Antibody Fv design against an Actinomadura acyl carrier protein

The starting design was an antibody Fv, made of heavy-chain (HC) and light-chain (LC) variable domains, and it had no reliably modelled position on its target, an acyl carrier protein from Actinomadura. All structures and binding outcomes described here were predicted by computer, not measured.

Target: MDGGQAHKLVAQAIERLTPDVDLGTLDDQADLRDELALDSIDFLVFVDMIGKQVGHLIQEYDYPVLTTVGGCVDYLQEQGSGSYVHTWS

Starting design: VH: QVQLQQSGAELVRAGSSVKMSCKASGYTGSLDIYNWVKQRPGQGLEWIGYIVEYDGEPSYNEKFKGKTTLTVDRSSSTAYMQLRSLTSEDAAVYFCARNSFTQGEGYSEYTISWGQGTTLTVSS VL: DIQMTQTTSSLSASLGDRVTISCRASQDVKGRLNWYQQKPDGTVKLLIYYVDLLHSGVPSRFSGSGSGTDYSLTISNLEHEDIATYFCQQRLSGLITFGGGTKLEIK

Co-folded model of the target and the binder:
């Protein structure tokens, strides 16, 4: 999917978890857990929401990529393909 | 499928301590979270705390701070709960519950798996 | 602390009925609400997470709804296997509390 569609899907998931947050002020590289005050359970639910949007298995090694808006957008554009796998040993 | 096996029933003298275990089998992840829940006979469920497997950082219900210590052994996928200074009020069934993704055909899904419970009896 | 109240402690219904179990929070829990089933043998299972997301393997006759402080679990077409106690649970801001439970019996 293109970057605009990916950003929209990420924004929808964030809005469901934190409806009072102004998404236009989020730094794409800021940690979503810190910026949105997500606890560990919130983050797992967020990952689940992203996975349901793409209908793909989200691998554990991709979870750190999903901690930022930019990472989520990149993941959705690549559909979990290769570009972030090599940053993990 | 993730399954949780808790340690067996305990009969322990008042004033002493007990340590229970909760072993996960099947797929386990680094972001998995182990919760502990107390249920006294005929009563509802009371959350004790949780611990994140990746970093071993616990979070406690304020009521149980000082009573409990939560730890996790990532290498064996086993969470532990220690209760200290036991009294009759501690006699209960203790559940572990693990937040994780299930390994499914073609996708991951969020789940919370519950162990079978460990019955604690406290003798005077 | 956020208190969760299930005002109906027990409920009796017939096979095939539709029942609704209510759960009220002392403050807005912002959708951080789950439902659990505890069978008479003590085993506990997740039914619904985040208000209305049905867990895999749970029959579609279970559904959740609500927002803010008021939430409901609906069970349609009751079957014998639905004899259980049902708990709501909130987890806003890392604090977890359970409702007192609603025991469902089938007459």

Numbering runs sequentially along each chain, and residues without an HC or LC label belong to the target. Each step modified the best design so far, called the parent.

The first step made LC p.Leu53His in CDR-L2, where the leucine had no dependable contacts. The variant was predicted to bind less strongly than the parent. Its placement remained uncertain, so no contact explained the decline.

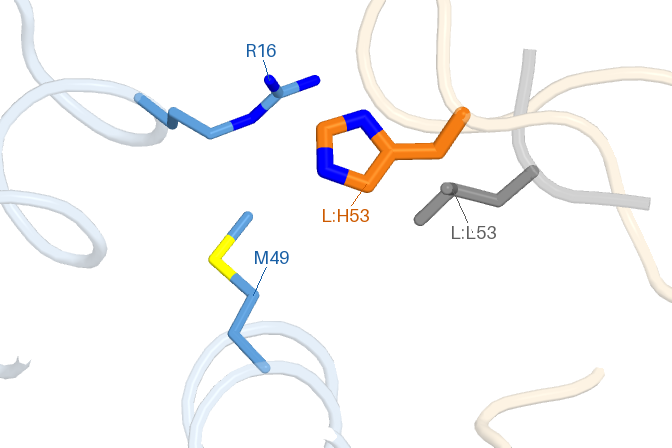
LC p.Leu53His with Arg16 and Met49, showing the old side chain in gray, the new one in orange and target residues in blue. Throughout, dashed lines are the polar contacts of just the one model drawn; the text counts only contacts that most of the models share.

Step 2 made HC p.Gly106Tyr, replacing a CDR-H3 glycine with no established partner. Under this swap, predicted binding was essentially unaffected. The added ring did not settle the Fv on the target, and the parent was retained.

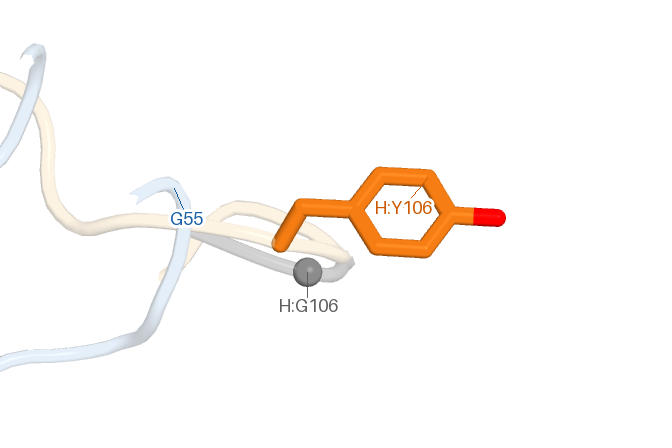
HC p.Gly106Tyr with Gly55.

Step 3 made HC p.Tyr110Leu, also at a CDR-H3 position without known contacts. Predicted binding by the variant trailed that of the parent. Again no trustworthy pose emerged to suggest why.

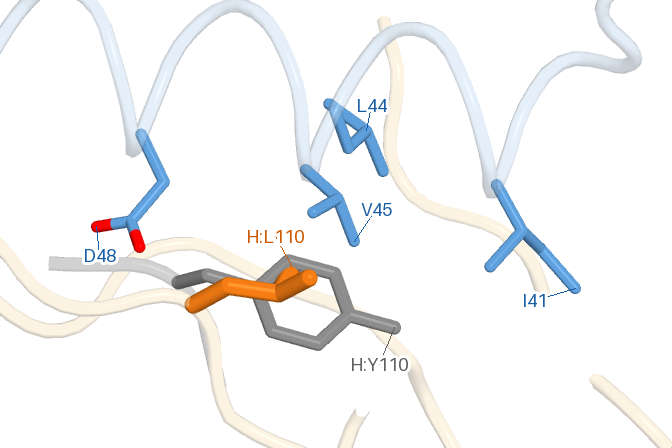
HC p.Tyr110Leu with Ile41, Leu44, Val45 and Asp48.

Step 4 combined HC p.Tyr27Asn in CDR-H1 with LC p.Arg32Tyr in CDR-L1, neither old residue having a defined partner. The variant was expected to bind less strongly than the parent. Its pose was unresolved, and neither swap could be singled out.

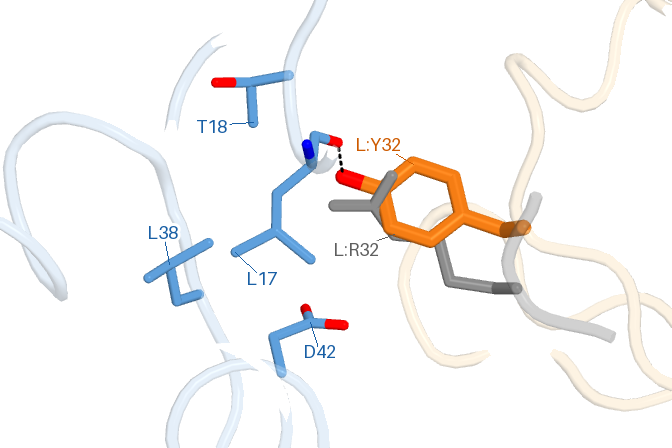
LC p.Arg32Tyr with Leu17, Thr18, Leu38 and Asp42.

Step 5 made HC p.Phe101Leu in CDR-H3, where the phenylalanine had no reliable contacts. Under this swap, predicted binding was far better, and the variant became the parent. The Fv now took a defined position, with HC Leu101 against Leu44, Val47, Asp48 and Tyr63. A smaller, branched side chain probably fitted this largely hydrophobic patch between helices better than a rigid ring.

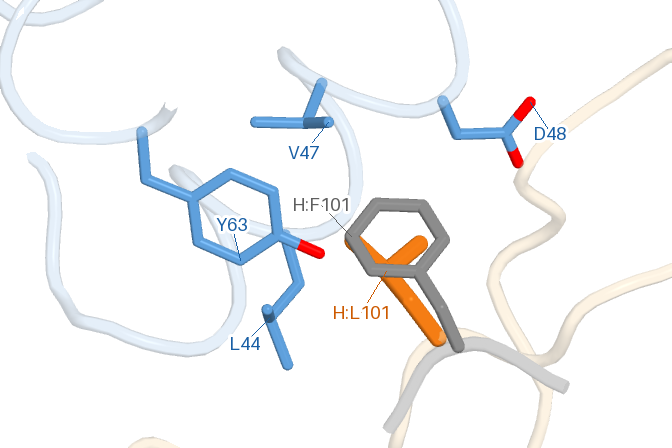
HC p.Phe101Leu with Leu44, Val47, Asp48 and Tyr63.

Step 6 made LC p.Tyr49Trp in the framework, where the tyrosine lay against Asp48 and hydrogen-bonded to it and Lys52. Predicted binding fell short of the parent's. The tryptophan rested on Val45 instead. New HC contacts formed with Ile41, Asp48 and Leu57, but HC Asn99 lost Ile41, HC Leu101 lost Tyr63, and HC Gly106 lost its backbone bond with Leu57. The larger ring may have shifted the interface unfavorably.

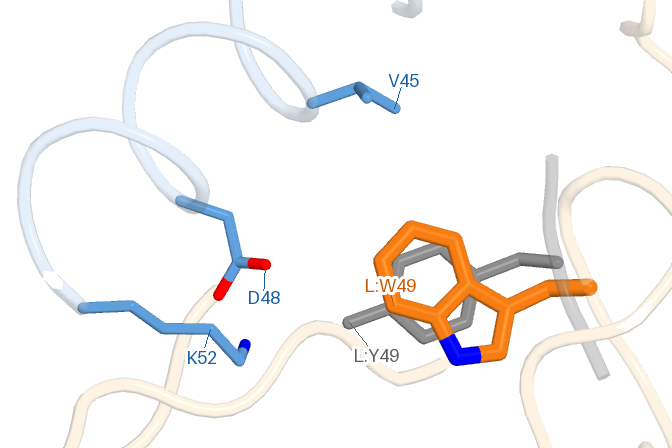
LC p.Tyr49Trp with Val45, Asp48 and Lys52.

Step 7 made HC p.Ser100Asp at a CDR-H3 serine that only grazed Leu44. The variant was predicted to bind less strongly than the parent. Aspartate likewise just brushed Leu44, so the cost may have come from placing an unpaired negative charge beside a hydrophobic residue on an acidic target.

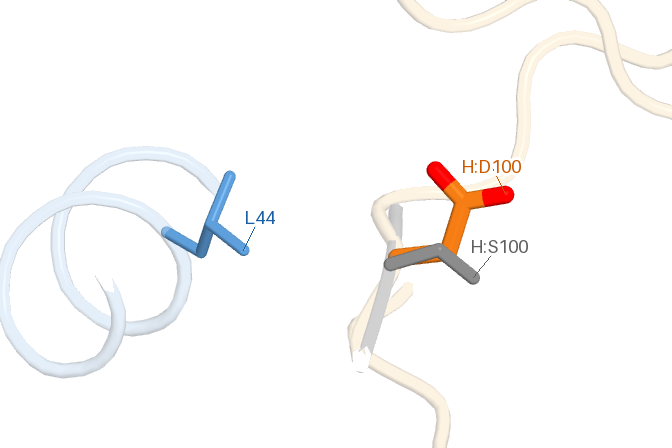
HC p.Ser100Asp with Leu44.

Step 8 paired HC p.Tyr27Lys with HC p.Ser108Arg. The tyrosine had hydrogen-bonded to Glu60, and the CDR-H3 serine to the backbone of Ile58. Under these swaps, computed binding was worse. The lysine found no stable partner and the arginine made only glancing contact with Asp48. Positive charge apparently did not make up for the lost hydrogen bonds, though the swaps' effects could not be separated.

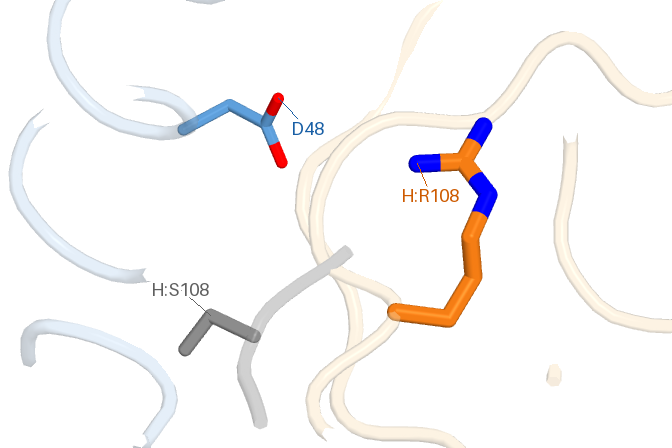
HC p.Ser108Arg with Asp48, with the old binder laid onto the new pose.

Step 9 made LC p.Tyr49Glu, replacing the tyrosine bonded to Asp48 and Lys52. Predicted binding resembled that of the parent, which was kept. Glutamate only skimmed Arg16, Ile41 and Val45. The HC contacts lost in step 6 were lost again, while HC Tyr50 gained a backbone hydrogen bond to Ser40 and packing on Ser40 and Ile41, perhaps compensating. The LC tyrosine's bonds thus seemed dispensable, and those shared losses alone could not explain the tryptophan result.

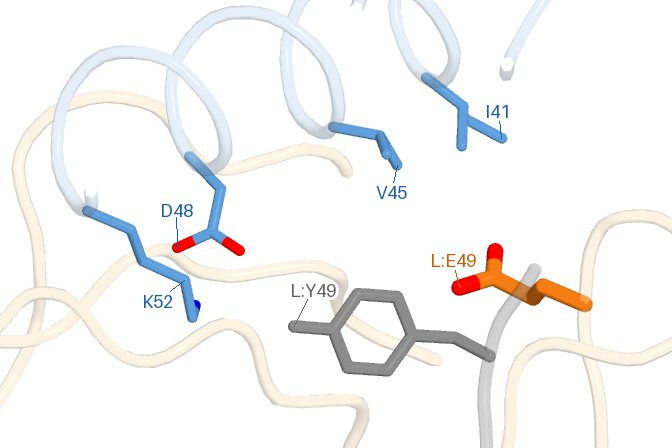
LC p.Tyr49Glu with Ile41, Val45, Asp48 and Lys52.

Step 10 combined HC p.Gly29Ser in CDR-H1 with HC p.Tyr110Leu. The glycine had scarcely reached Glu60, whereas the tyrosine covered Ile41, Leu44, Val45 and Asp48 and bonded to Asp48 through its backbone. The variant was expected to bind less strongly than the parent. Serine hydrogen-bonded to Glu60, and leucine kept the backbone bond but no longer packed on Ile41 or Val45. Elsewhere, contacts formed with Ile41, Asp42 and Leu44, while HC Asn99 lost Ile41. Reduced coverage of the helix was a plausible cause, since the leucine swap had also fared worse alone.

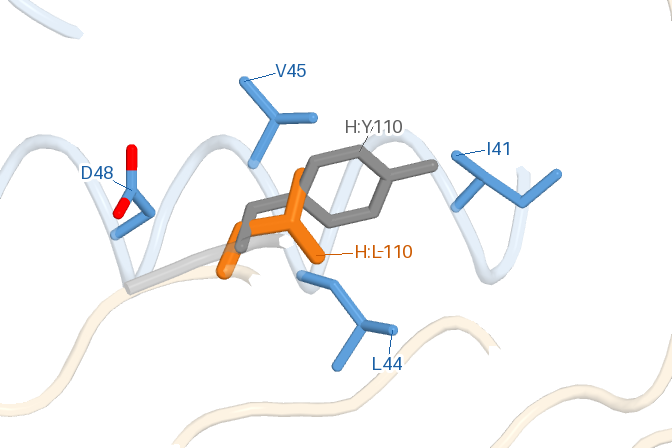
HC p.Tyr110Leu with Ile41, Leu44, Val45 and Asp48.

Step 11 made LC p.Leu53Gln, where the leucine lightly touched Arg16 and Met49. Under this swap, predicted binding was far worse. Glutamine kept only the faint Arg16 contact. The same HC contacts as in step 6 disappeared, while HC Tyr50 reached Ile41 and HC Gln103 bonded to the Leu57 backbone. Together with the histidine result, this suggested that polar side chains were poorly suited beside Met49.

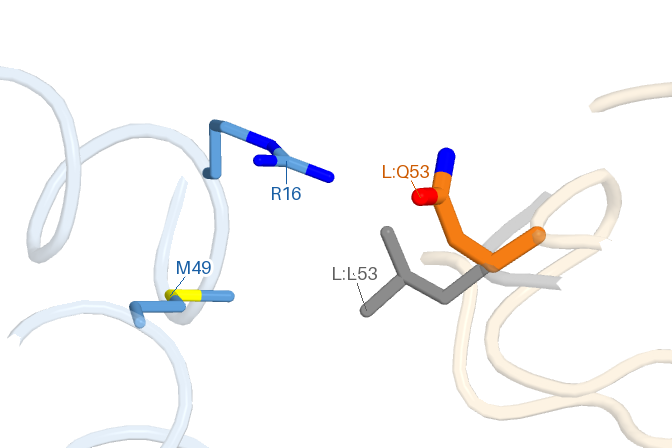
LC p.Leu53Gln with Arg16 and Met49.

Step 12 made HC p.Ser108Asp, replacing the serine bonded to the Ile58 backbone. Modelled binding trailed that of the parent. Aspartate kept a hydrogen bond there, so the contacts did not explain the drop, although partly burying a charge may have been costly.

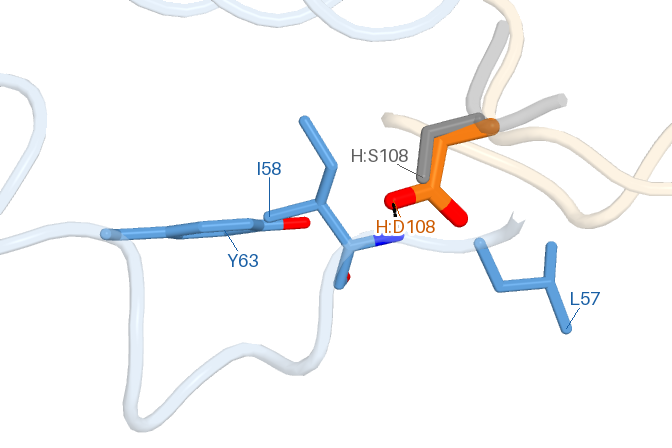
HC p.Ser108Asp with Leu57, Ile58 and Tyr63.

Step 13 made LC p.Tyr50Arg in CDR-L2, where the ring lay on Leu17 and Val45. The variant was predicted to bind far less strongly than the parent. Arginine retained that packing and added hydrogen bonds to the backbones of Arg16 and Leu17, but HC Tyr110 lost Ile41 and LC Tyr49 stopped packing on Asp48. A positive charge on hydrophobic surface near Arg16 probably cost more than the new bonds returned.

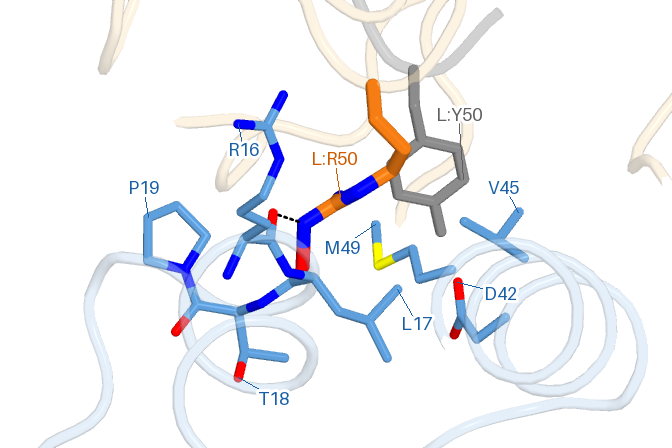
LC p.Tyr50Arg with Arg16, Leu17, Val45 and Met49.

Step 14 paired HC p.Ser108Thr with LC p.Leu53Met. The serine had bonded to the Ile58 backbone, and the leucine had only brushed Arg16 and Met49. Under these swaps, predicted binding was far better, and both were carried forward. Threonine preserved the bond and also packed on Ile58, while methionine settled against Met49. HC Gln103 gained a hydrogen bond to Tyr63, and HC Leu101 left Asp48. Threonine's extra methyl and methionine's flexible reach both plausibly added nonpolar contact without charge, but neither was tested alone.

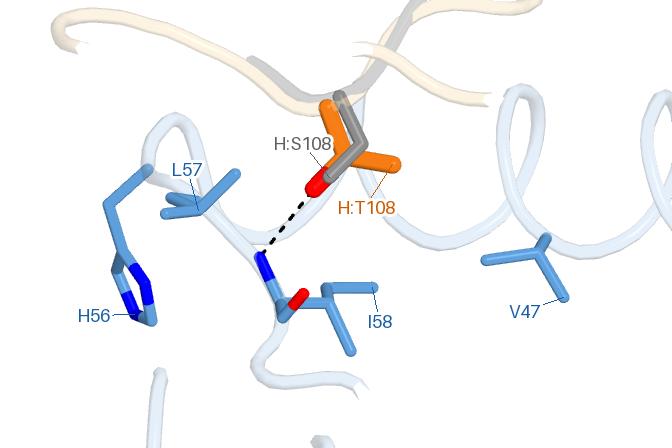
HC p.Ser108Thr with Val47, His56, Leu57 and Ile58.

Step 15 made HC p.Gly29Ser alone, at the glycine that just reached Glu60. Predicted binding resembled that of the parent, and the swap was not kept. Serine again hydrogen-bonded to Glu60, and HC Gln103 picked up packing on Leu57. The new bond may have offered little over bonding to water, and the result pointed further to HC p.Tyr110Leu as the liability in step 10.

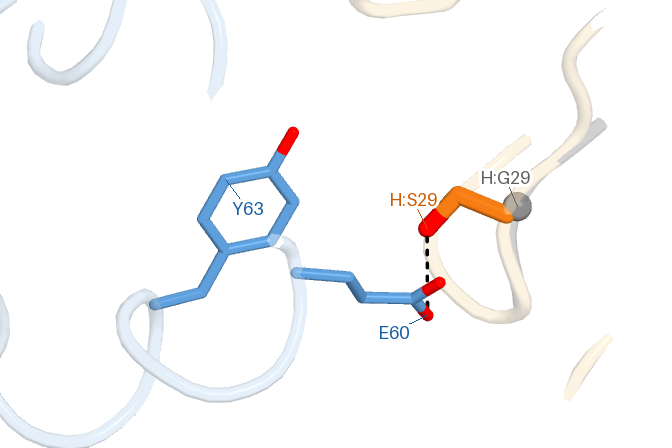
HC p.Gly29Ser with Glu60 and Tyr63.

Step 16 made HC p.Asn99Tyr at a CDR-H3 asparagine resting on Ile41. The variant was expected to bind less strongly than the parent. Tyrosine packed on the same residue and gained no partner, so the contacts left the decline unexplained.

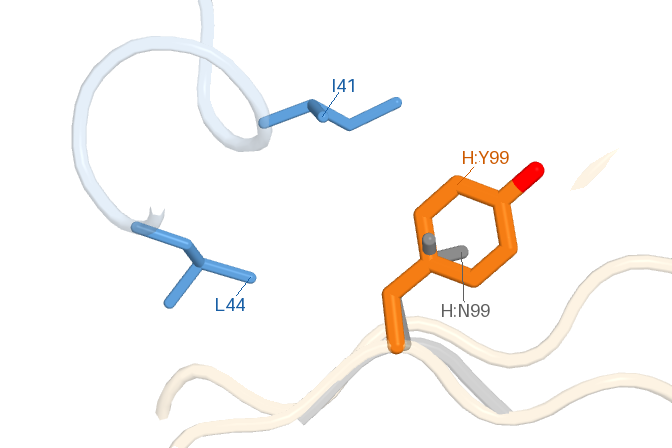
HC p.Asn99Tyr with Ile41 and Leu44.

Step 17 combined HC p.Leu101Tyr with LC p.Arg32Leu. The leucine had packed on Leu44, Val47 and Tyr63, while the arginine bonded to the Leu17 backbone and formed a salt bridge with Asp42. Under these swaps, predicted binding was far worse. The Fv no longer had a dependable pose. Restoring a ring at HC position 101 and removing the salt bridge were both plausible causes.

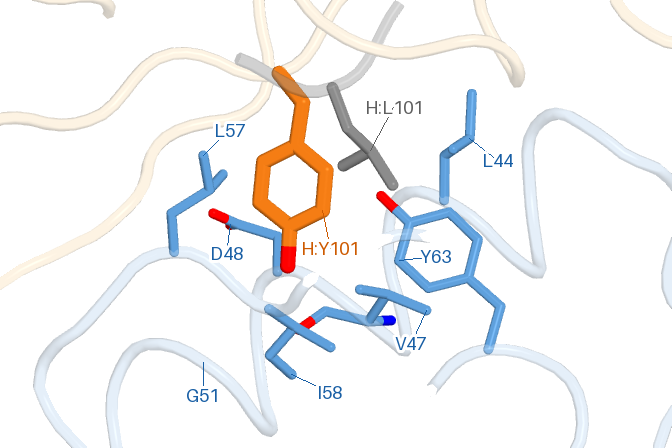
HC p.Leu101Tyr with Leu44, Val47, Leu57, Ile58 and Tyr63.

The best design was the step 14 variant, carrying HC p.Phe101Leu, HC p.Ser108Thr and LC p.Leu53Met. It was predicted to bind far better than the start, with moderate confidence in the modelled interface.

Final design: VH: QVQLQQSGAELVRAGSSVKMSCKASGYTGSLDIYNWVKQRPGQGLEWIGYIVEYDGEPSYNEKFKGKTTLTVDRSSSTAYMQLRSLTSEDAAVYFCARNSLTQGEGYTEYTISWGQGTTLTVSS VL: DIQMTQTTSSLSASLGDRVTISCRASQDVKGRLNWYQQKPDGTVKLLIYYVDMLHSGVPSRFSGSGSGTDYSLTISNLEHEDIATYFCQQRLSGLITFGGGTKLEIK

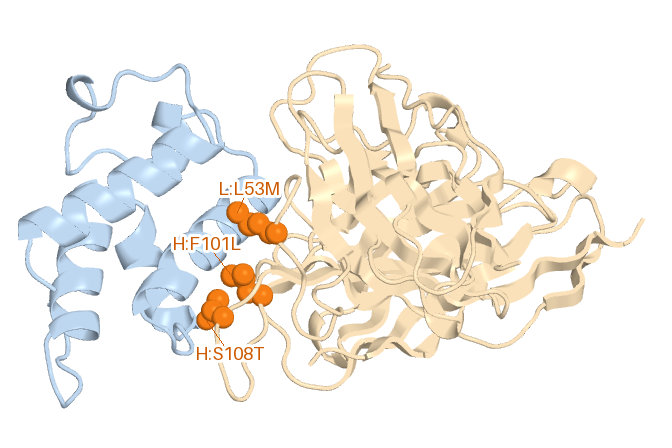
The whole final complex, with the target in pale blue, the binder in pale orange and side chains that differ from the start as orange spheres.

Overall, the predictions favored close hydrophobic coverage of the helix running from Ser40 to Lys52 and its neighbors. That meant leucine at HC 101 against Leu44, Val47 and Tyr63, a broad aromatic at HC 110 across Ile41, Leu44, Val45 and Asp48, and tyrosine at LC 50 on Leu17 and Val45. As a pair, they favored a small, neutral hydrogen bonder with some nonpolar bulk at HC 108 beside Ile58 and a flexible hydrophobic residue at LC 53 beside Met49. The final model also placed charges opposite specific partners, with LC Arg32 at Asp42, LC Arg91 at Asp39 and Asp42, and LC Asp52 at Arg16, though none was tested alone.

The predictions disfavored rings at HC 99 and HC 101, tryptophan at LC 49, polar residues at LC 53, and the charges tried at HC 100, HC 108 and LC 50. Extra hydrogen bonds by themselves brought no dependable gain in predicted binding.